# Changing a nanobody against a bacterial 4Fe-4S binding protein

Target, a bacterial 4Fe-4S binding protein: MAAVKATPKAEVTIKKDWCKGCGICVHYCPKGVLAMSENLKAEVKNPEECTGCGNCEIYCPDFAVSLRRIQ

Starting nanobody binder, numbered sequentially along its chain: QVQLQESGGGLVQAGGSLRLSCTASGRTDSIIRMGWFRQAPGKEREFVATVMEFIDYIDYADSVKGRFTISRDNAKNTVYLQMNSLKPEDTAVYYCAALSIEYYYYYRAETYWGQGTQVTVSS

In silico complex, binder last:
Amino acid sequence: MAAVKATPKAEVTIKKDWCKGCGICVHYCPKGVLAMSENLKAEVKNPEECTGCGNCEIYCPDFAVSLRRIQ
Amino acid sequence: QVQLQESGGGLVQAGGSLRLSCTASGRTDSIIRMGWFRQAPGKEREFVATVMEFIDYIDYADSVKGRFTISRDNAKNTVYLQMNSLKPEDTAVYYCAALSIEYYYYYRAETYWGQGTQVTVSS
Repeated sequence: MAAVKATPKAEVTIKKDWCKGCGICVHYCPKGVLAMSENLKAEVKNPEECTGCGNCEIYCPDFAVSLRRIQ
Repeated sequence: QVQLQESGGGLVQAGGSLRLSCTASGRTDSIIRMGWFRQAPGKEREFVATVMEFIDYIDYADSVKGRFTISRDNAKNTVYLQMNSLKPEDTAVYYCAALSIEYYYYYRAETYWGQGTQVTVSS
């Protein structure tokens, strides 16, 4: 069967100035979209895997993660 | 659909205290997180404190730990910021923020901001 690469449903943005590096958003992302950087801040690693579920935005206590729906 | 109104700002001498309040109105059942930010002249808005009640989580900026306390009264849809041992560096407009979410086929969220309340700490 042909592999169909999913178009991401949303774009995740990390405002690193506000991020305190708790890792909660990484923990709650079911698709591995986010990871912790070497500077211990959340970063987007695999943006194309995002399904738009919102867990990362919901569970970020510092308002550092935002999600913008693409379609 | 959510409105936030801050109060409690003012002029205070260094070492003093103020208590800020932020009352949410409108679609308040959709709010899952509230917090405080501040913006000093010539600087970008910065995080101060947050309370996320559904996992009993509270966080502070390092610069205010031990001096500021955030609390929430869910019955009044109000979040408070108790500011003690104030310093001139705390001078800023303080903004309340709330994350509102809803589900209808898809996740949707919006961050709402108050208009701000001025805190001025004189030396």

Every structure and binding outcome here is a computed prediction, not a measurement.

## L99Q

Q: What happens when Leu99 in the binder's CDR3 becomes glutamine?

A: Predicted binding is greatly reduced. Leu99 rests against target Glu57, and the mutant cannot be placed reliably on the target. A polar amide may be a poor substitute for leucine's hydrocarbon surface. The starting design remains the template, the best design so far.

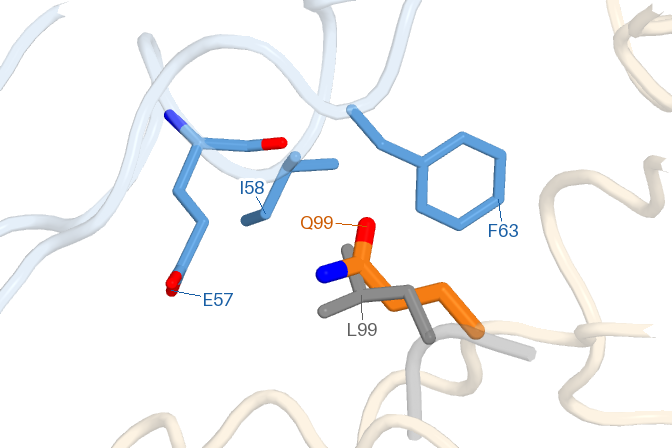
L99Q beside target Glu57, Ile58 and Phe63, with the old side chain gray, the new one orange and target residues blue. These views use one predicted model apiece and draw its polar contacts as dashes; only those that persist from model to model count as bonds in the text.

## R108Q

Q: How does glutamine compare with Arg108 in the binder's CDR3?

A: Predicted binding is essentially unchanged. Neither side chain keeps a lasting contact with the target, which probably explains why the charge matters little. The template stays as it is.

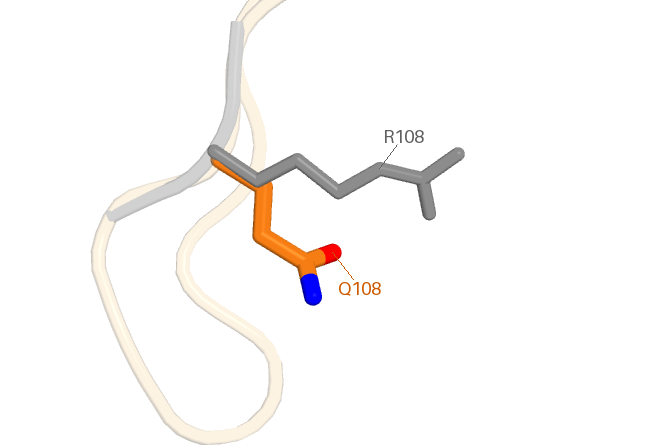
R108Q, with no target residue near enough to draw.

## T111A

Q: What follows from trimming the binder's CDR3 residue Thr111 to alanine?

A: A large predicted loss, so the template keeps threonine. Thr111 lies against target Phe63, while the mutant has no dependable binding orientation. Alanine may be too short to cover its side of the aromatic ring.

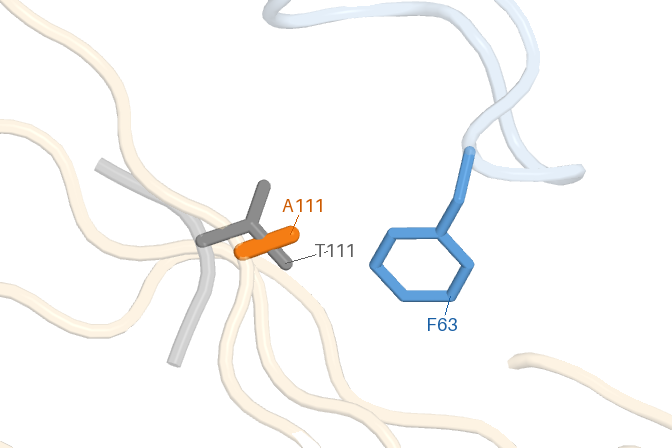
T111A next to target Phe63.

## Y103R

Q: What does arginine do in place of Tyr103 in the binder's CDR3?

A: Predicted binding is about the same, and the change is not kept. Tyr103 only grazes target Cys53 and Ile58, and arginine brushes these and target Asn55. Elsewhere, binder Glu44 loses its salt bridge to target Lys15, at no evident net cost.

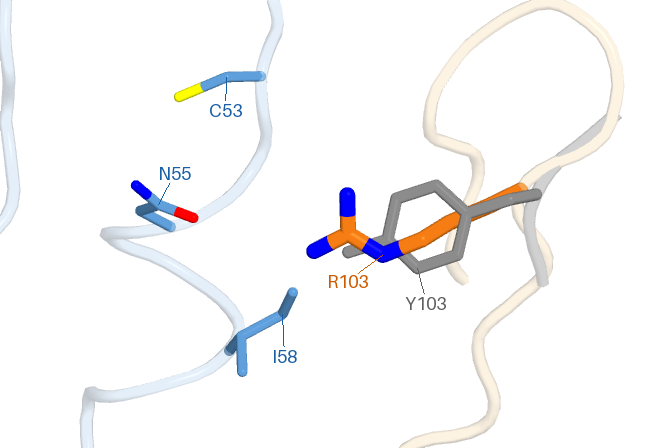
Y103R with target Cys53, Asn55 and Ile58.

## G35F

Q: What if Gly35 in the binder's CDR1 becomes phenylalanine?

A: This is expected to reduce affinity sharply. Gly35 sits just within reach of target Phe63, and no convincing complex emerges for the mutant. There is probably no room for another ring here, so glycine stays.

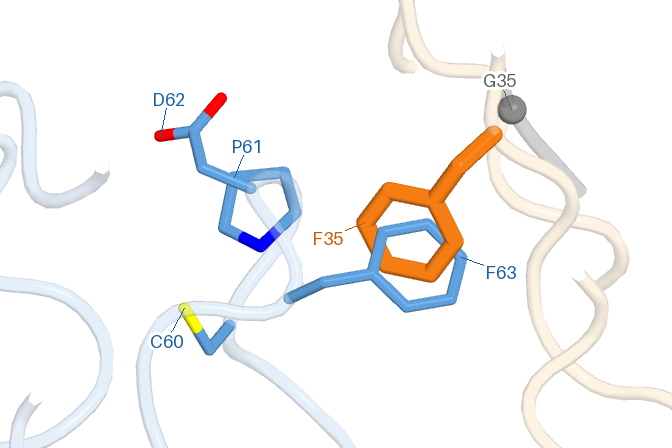
The G35F mutant laid onto the template's pose, near target Cys60, Pro61, Asp62 and Phe63.

## R33L

Q: How does the binder fare with leucine replacing Arg33 in CDR1?

A: Predicted binding is reduced, and the template keeps arginine. Arg33 hydrogen-bonds to the backbone of target Glu57, Ile58 and Cys60, and leans on target Pro61 and Phe63. Leucine's side chain cannot donate hydrogen bonds, a likely reason for the loss, although the mutant's placement is uncertain.

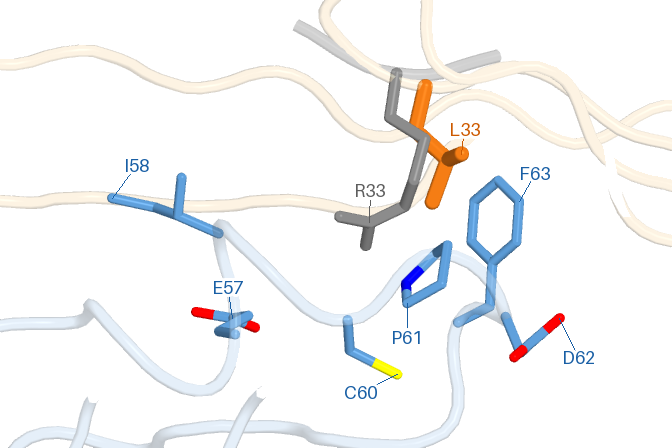
R33L among target Glu57, Ile58, Cys60, Pro61 and Phe63.

## D59L

Q: What is the effect of exchanging Asp59 in the binder's CDR2 for leucine?

A: The change is predicted to weaken binding greatly and is discarded. Asp59 lies against target Lys20, close to the like charge of target Asp62. Leucine would remove that repulsion, yet the mutant finds no well-defined position. A polar, negative group beside the lysine may be worth more than the repulsion costs.

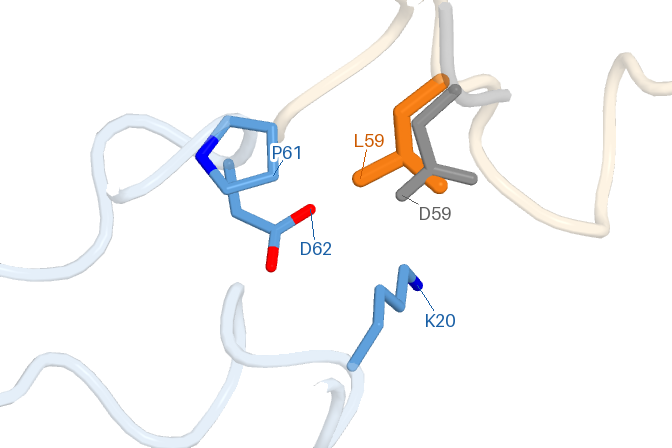
D59L with target Lys20, Pro61 and Asp62.

## Y105P

Q: What happens when proline replaces Tyr105 in the binder's CDR3?

A: Predicted binding is improved, and this mutant becomes the template. Neither residue holds a contact with the target, so contacts do not explain the gain. Proline restricts the backbone and might steady the loop that presents binder Tyr106 and Tyr107 to the target.

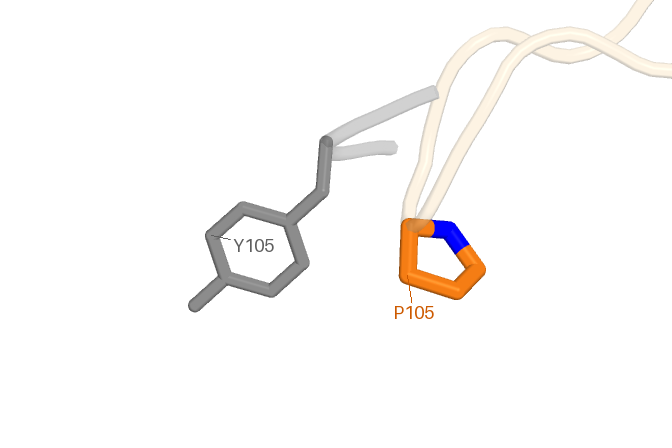
Y105P, with no target residue within drawing range.

## A97F

Q: What comes of enlarging the binder's CDR3 residue Ala97 to phenylalanine?

A: A large predicted loss follows, and alanine stays. Its methyl group already meets target Phe63, and the mutant cannot be positioned with confidence. As at binder position 35, an added ring probably competes for space that the target's ring needs.

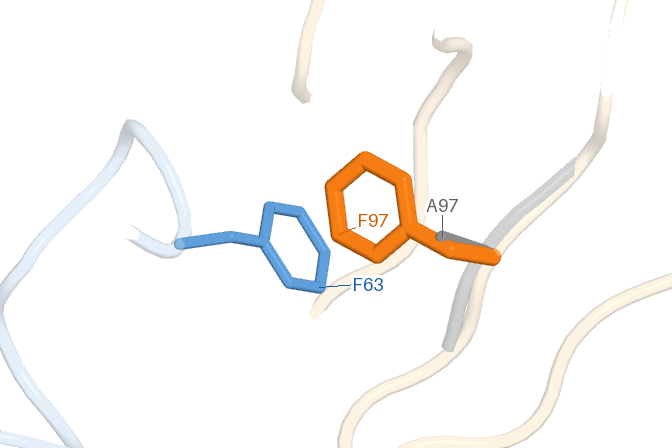
The A97F mutant laid onto the template's pose, beside target Phe63.

## R33K

Q: How does lysine compare with Arg33 in the binder's CDR1?

A: It is expected to enhance affinity, and R33K joins Y105P in the template. Lys33 keeps the hydrogen bonds to the backbone of target Glu57, Ile58 and Cys60 and the contact with target Phe63, but gives up target Pro61. Meanwhile, target Lys20 gains a contact with binder Phe47 and loses its salt bridge to binder Asp62.

Taken with R33L, this suggests that the site favors a positive hydrogen-bond donor. Lysine's compact tip may fit the carbonyls at the end of this target helix better than arginine's broad one.

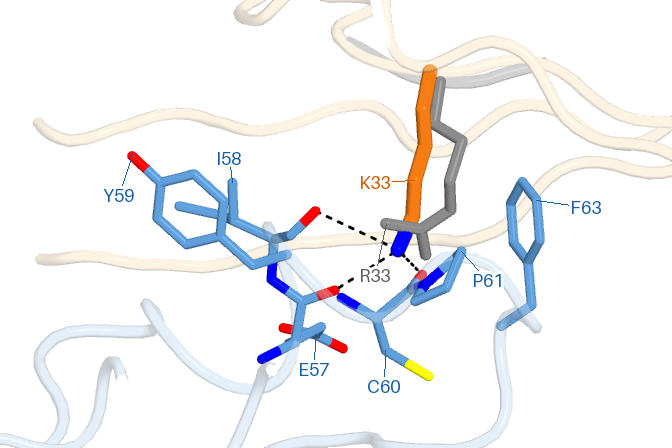
R33K with target Glu57, Ile58, Cys60, Pro61 and Phe63.

## Y107D

Q: What if Tyr107 in the binder's CDR3 becomes aspartate?

A: Predicted binding falls steeply, so tyrosine is retained. Tyr107 spreads across target Cys53, Gly54, Glu57, Ile58 and Leu67 and hydrogen-bonds to that glutamate. The mutant yields no trustworthy complex. Aspartate would cover far less surface and bring a negative charge toward target Glu57, and either effect could contribute.

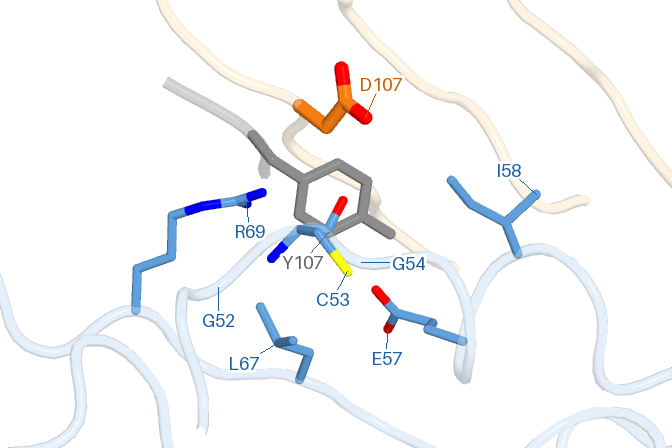
Y107D against target Cys53, Gly54, Glu57, Ile58 and Leu67.

## L99W

Q: What does tryptophan do in place of Leu99 in the binder's CDR3?

A: It is predicted to weaken binding severely, and the template is unaltered. Leucine fits against target Glu57, whereas the mutant's orientation is unresolved. Being hydrophobic seems insufficient here, since the indole ring is probably too bulky.

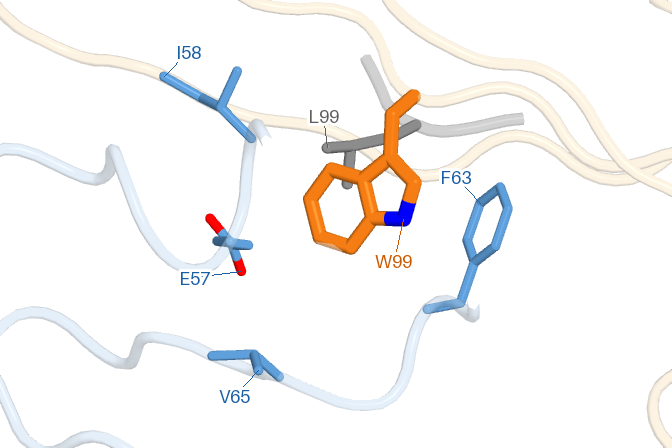
L99W near target Glu57, Ile58, Phe63 and Val65.

## Y103D

Q: How does the binder respond when Tyr103 in CDR3 becomes aspartate?

A: Predicted binding is greatly reduced, and the change is dropped. The faint contacts with target Cys53 and Ile58 disappear, which hardly explains so large an effect. Because arginine is tolerated here, negative charge near the helix bearing target Glu57 may be the trouble, or aspartate may alter the loop's shape.

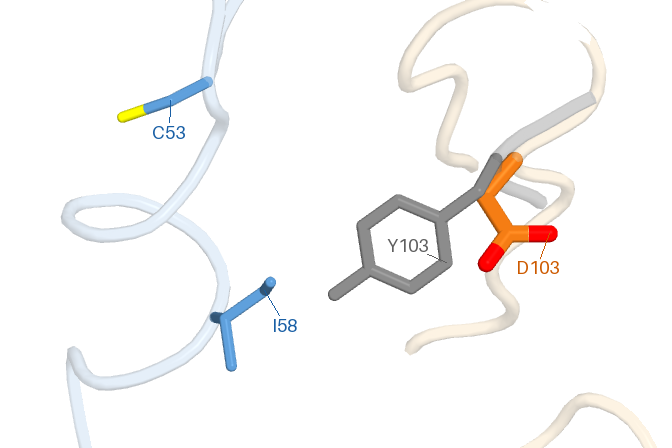
Y103D with target Cys53 and Ile58.

## L99K

Q: What is the result of putting lysine in place of the binder's CDR3 residue Leu99?

A: A predicted loss, so leucine stays. Lys99 keeps the contact with target Glu57, adds a salt bridge to it and reaches target Phe63, but more contacts need not make a better design. Partly burying a charge may cost more than the bridge returns. With glutamine and tryptophan also disfavored, the position appears to suit a medium-sized, nonpolar side chain.

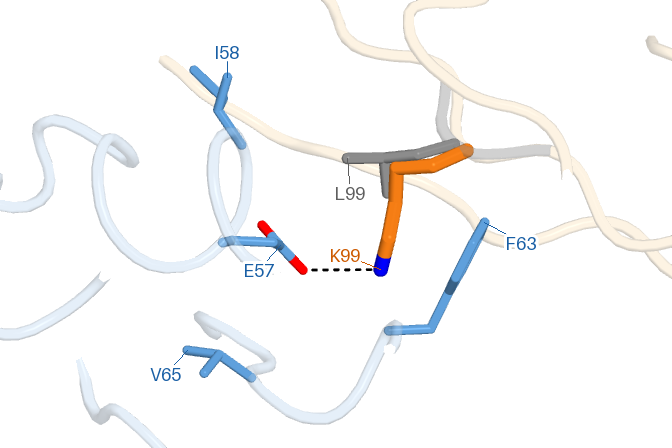
L99K beside target Glu57, Ile58, Phe63 and Val65.

## D59W

Q: What happens when Asp59 in the binder's CDR2 becomes tryptophan?

A: This is expected to reduce affinity and is not carried forward. In the current template, Asp59 forms a salt bridge with target Lys20. Tryptophan trades it for contacts with target Cys22 and Pro61. Binder Phe47 also loses touch with target Lys20, while binder Thr50 picks up target Phe63. As with D59L, giving up the lysine's charge partner is a plausible cause.

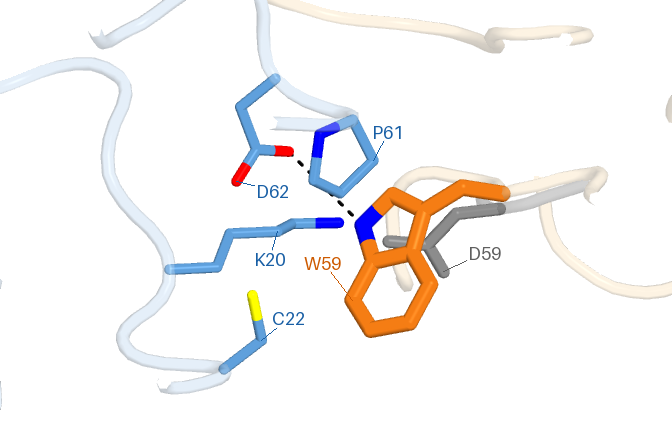
D59W among target Lys20, Cys22, Pro61 and Asp62.

## I32T

Q: How does threonine compare with Ile32 in the binder's CDR1?

A: Predicted binding is roughly unchanged, and the template keeps isoleucine. Ile32 sits against target Ile58, which the smaller threonine only skims. This contact may be dispensable because binder Phe54, Ile101 and Tyr107 also cover that residue.

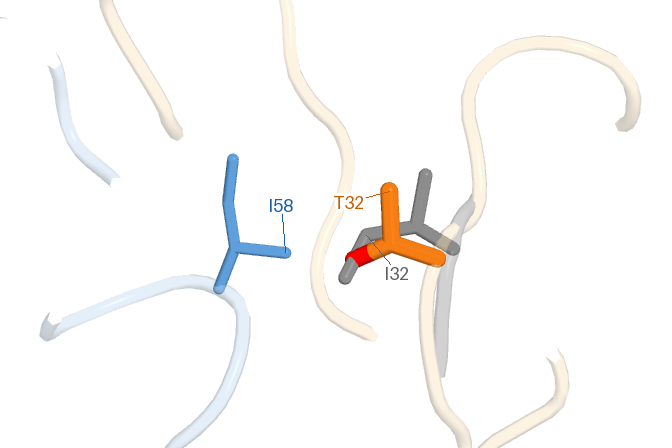
I32T next to target Ile58.

## T50S

Q: What follows when Thr50 in the binder's CDR2 becomes serine?

A: The change is predicted to strengthen binding and enters the template. Serine preserves the hydrogen bond to the backbone of target Pro61 but no longer presses against that residue. Binder Asp59 now meets the proline, and binder Phe47 loses its contact with target Lys20. Removing the methyl group may let the target loop settle more comfortably against CDR2.

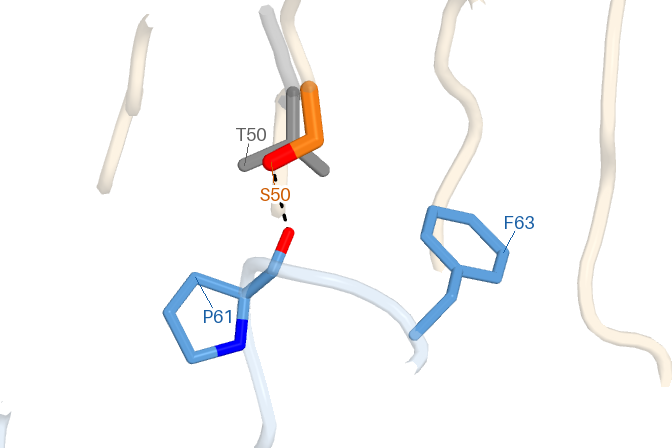
T50S with target Pro61 and Phe63.

## The design with R33K, T50S and Y105P

The best design overall carries these three changes. It shows a large predicted gain in binding over the start, and its interface is modelled with confidence.

Final sequence: QVQLQESGGGLVQAGGSLRLSCTASGRTDSIIKMGWFRQAPGKEREFVASVMEFIDYIDYADSVKGRFTISRDNAKNTVYLQMNSLKPEDTAVYYCAALSIEYYPYYRAETYWGQGTQVTVSS

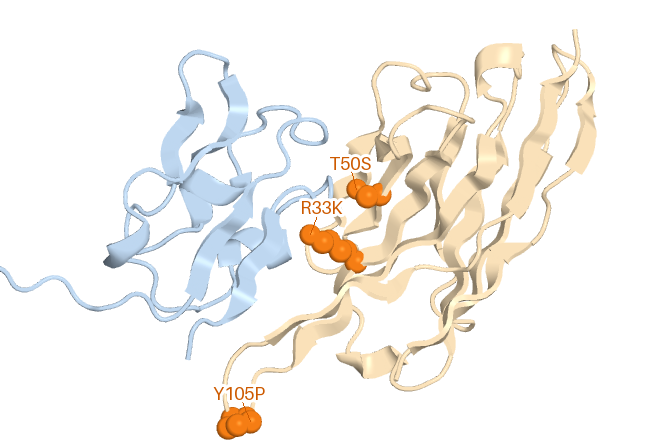
The whole final complex, with the target pale blue, the binder pale orange and the side chains changed by R33K, T50S and Y105P as orange spheres.

## What this target wants from a binder

The predictions favor hydrogen bonds to the target backbone between Glu57 and Pro61. At binder position 33, lysine does better than arginine, and leucine does worse. At position 50, serine is preferred to threonine. Nearby, the predictions favor keeping binder Asp59 opposite target Lys20 over either hydrophobic replacement tried.

Around target Phe63, fit appears decisive. The favored binder stays small at Gly35 and Ala97, avoiding phenylalanine at both, and keeps Thr111 in preference to alanine. Along the target helix containing Glu57 and Ile58, it uses the medium-sized, nonpolar Leu99 and the ring and hydroxyl of Tyr107. Polar, charged or bulky residues at binder position 99 are disfavored, as is aspartate at 103 or 107.

Binder Phe37, Arg45 and Trp113 meet target Trp18, and binder Met52, Phe54 and Ile55 meet target Tyr59, but no mutant tests these contacts. Binder positions 32, 103 and 108 tolerate threonine, arginine and glutamine respectively. The predictions also favor proline at binder position 105, which suggests that CDR3's shape matters even where it makes no steady contact with the target.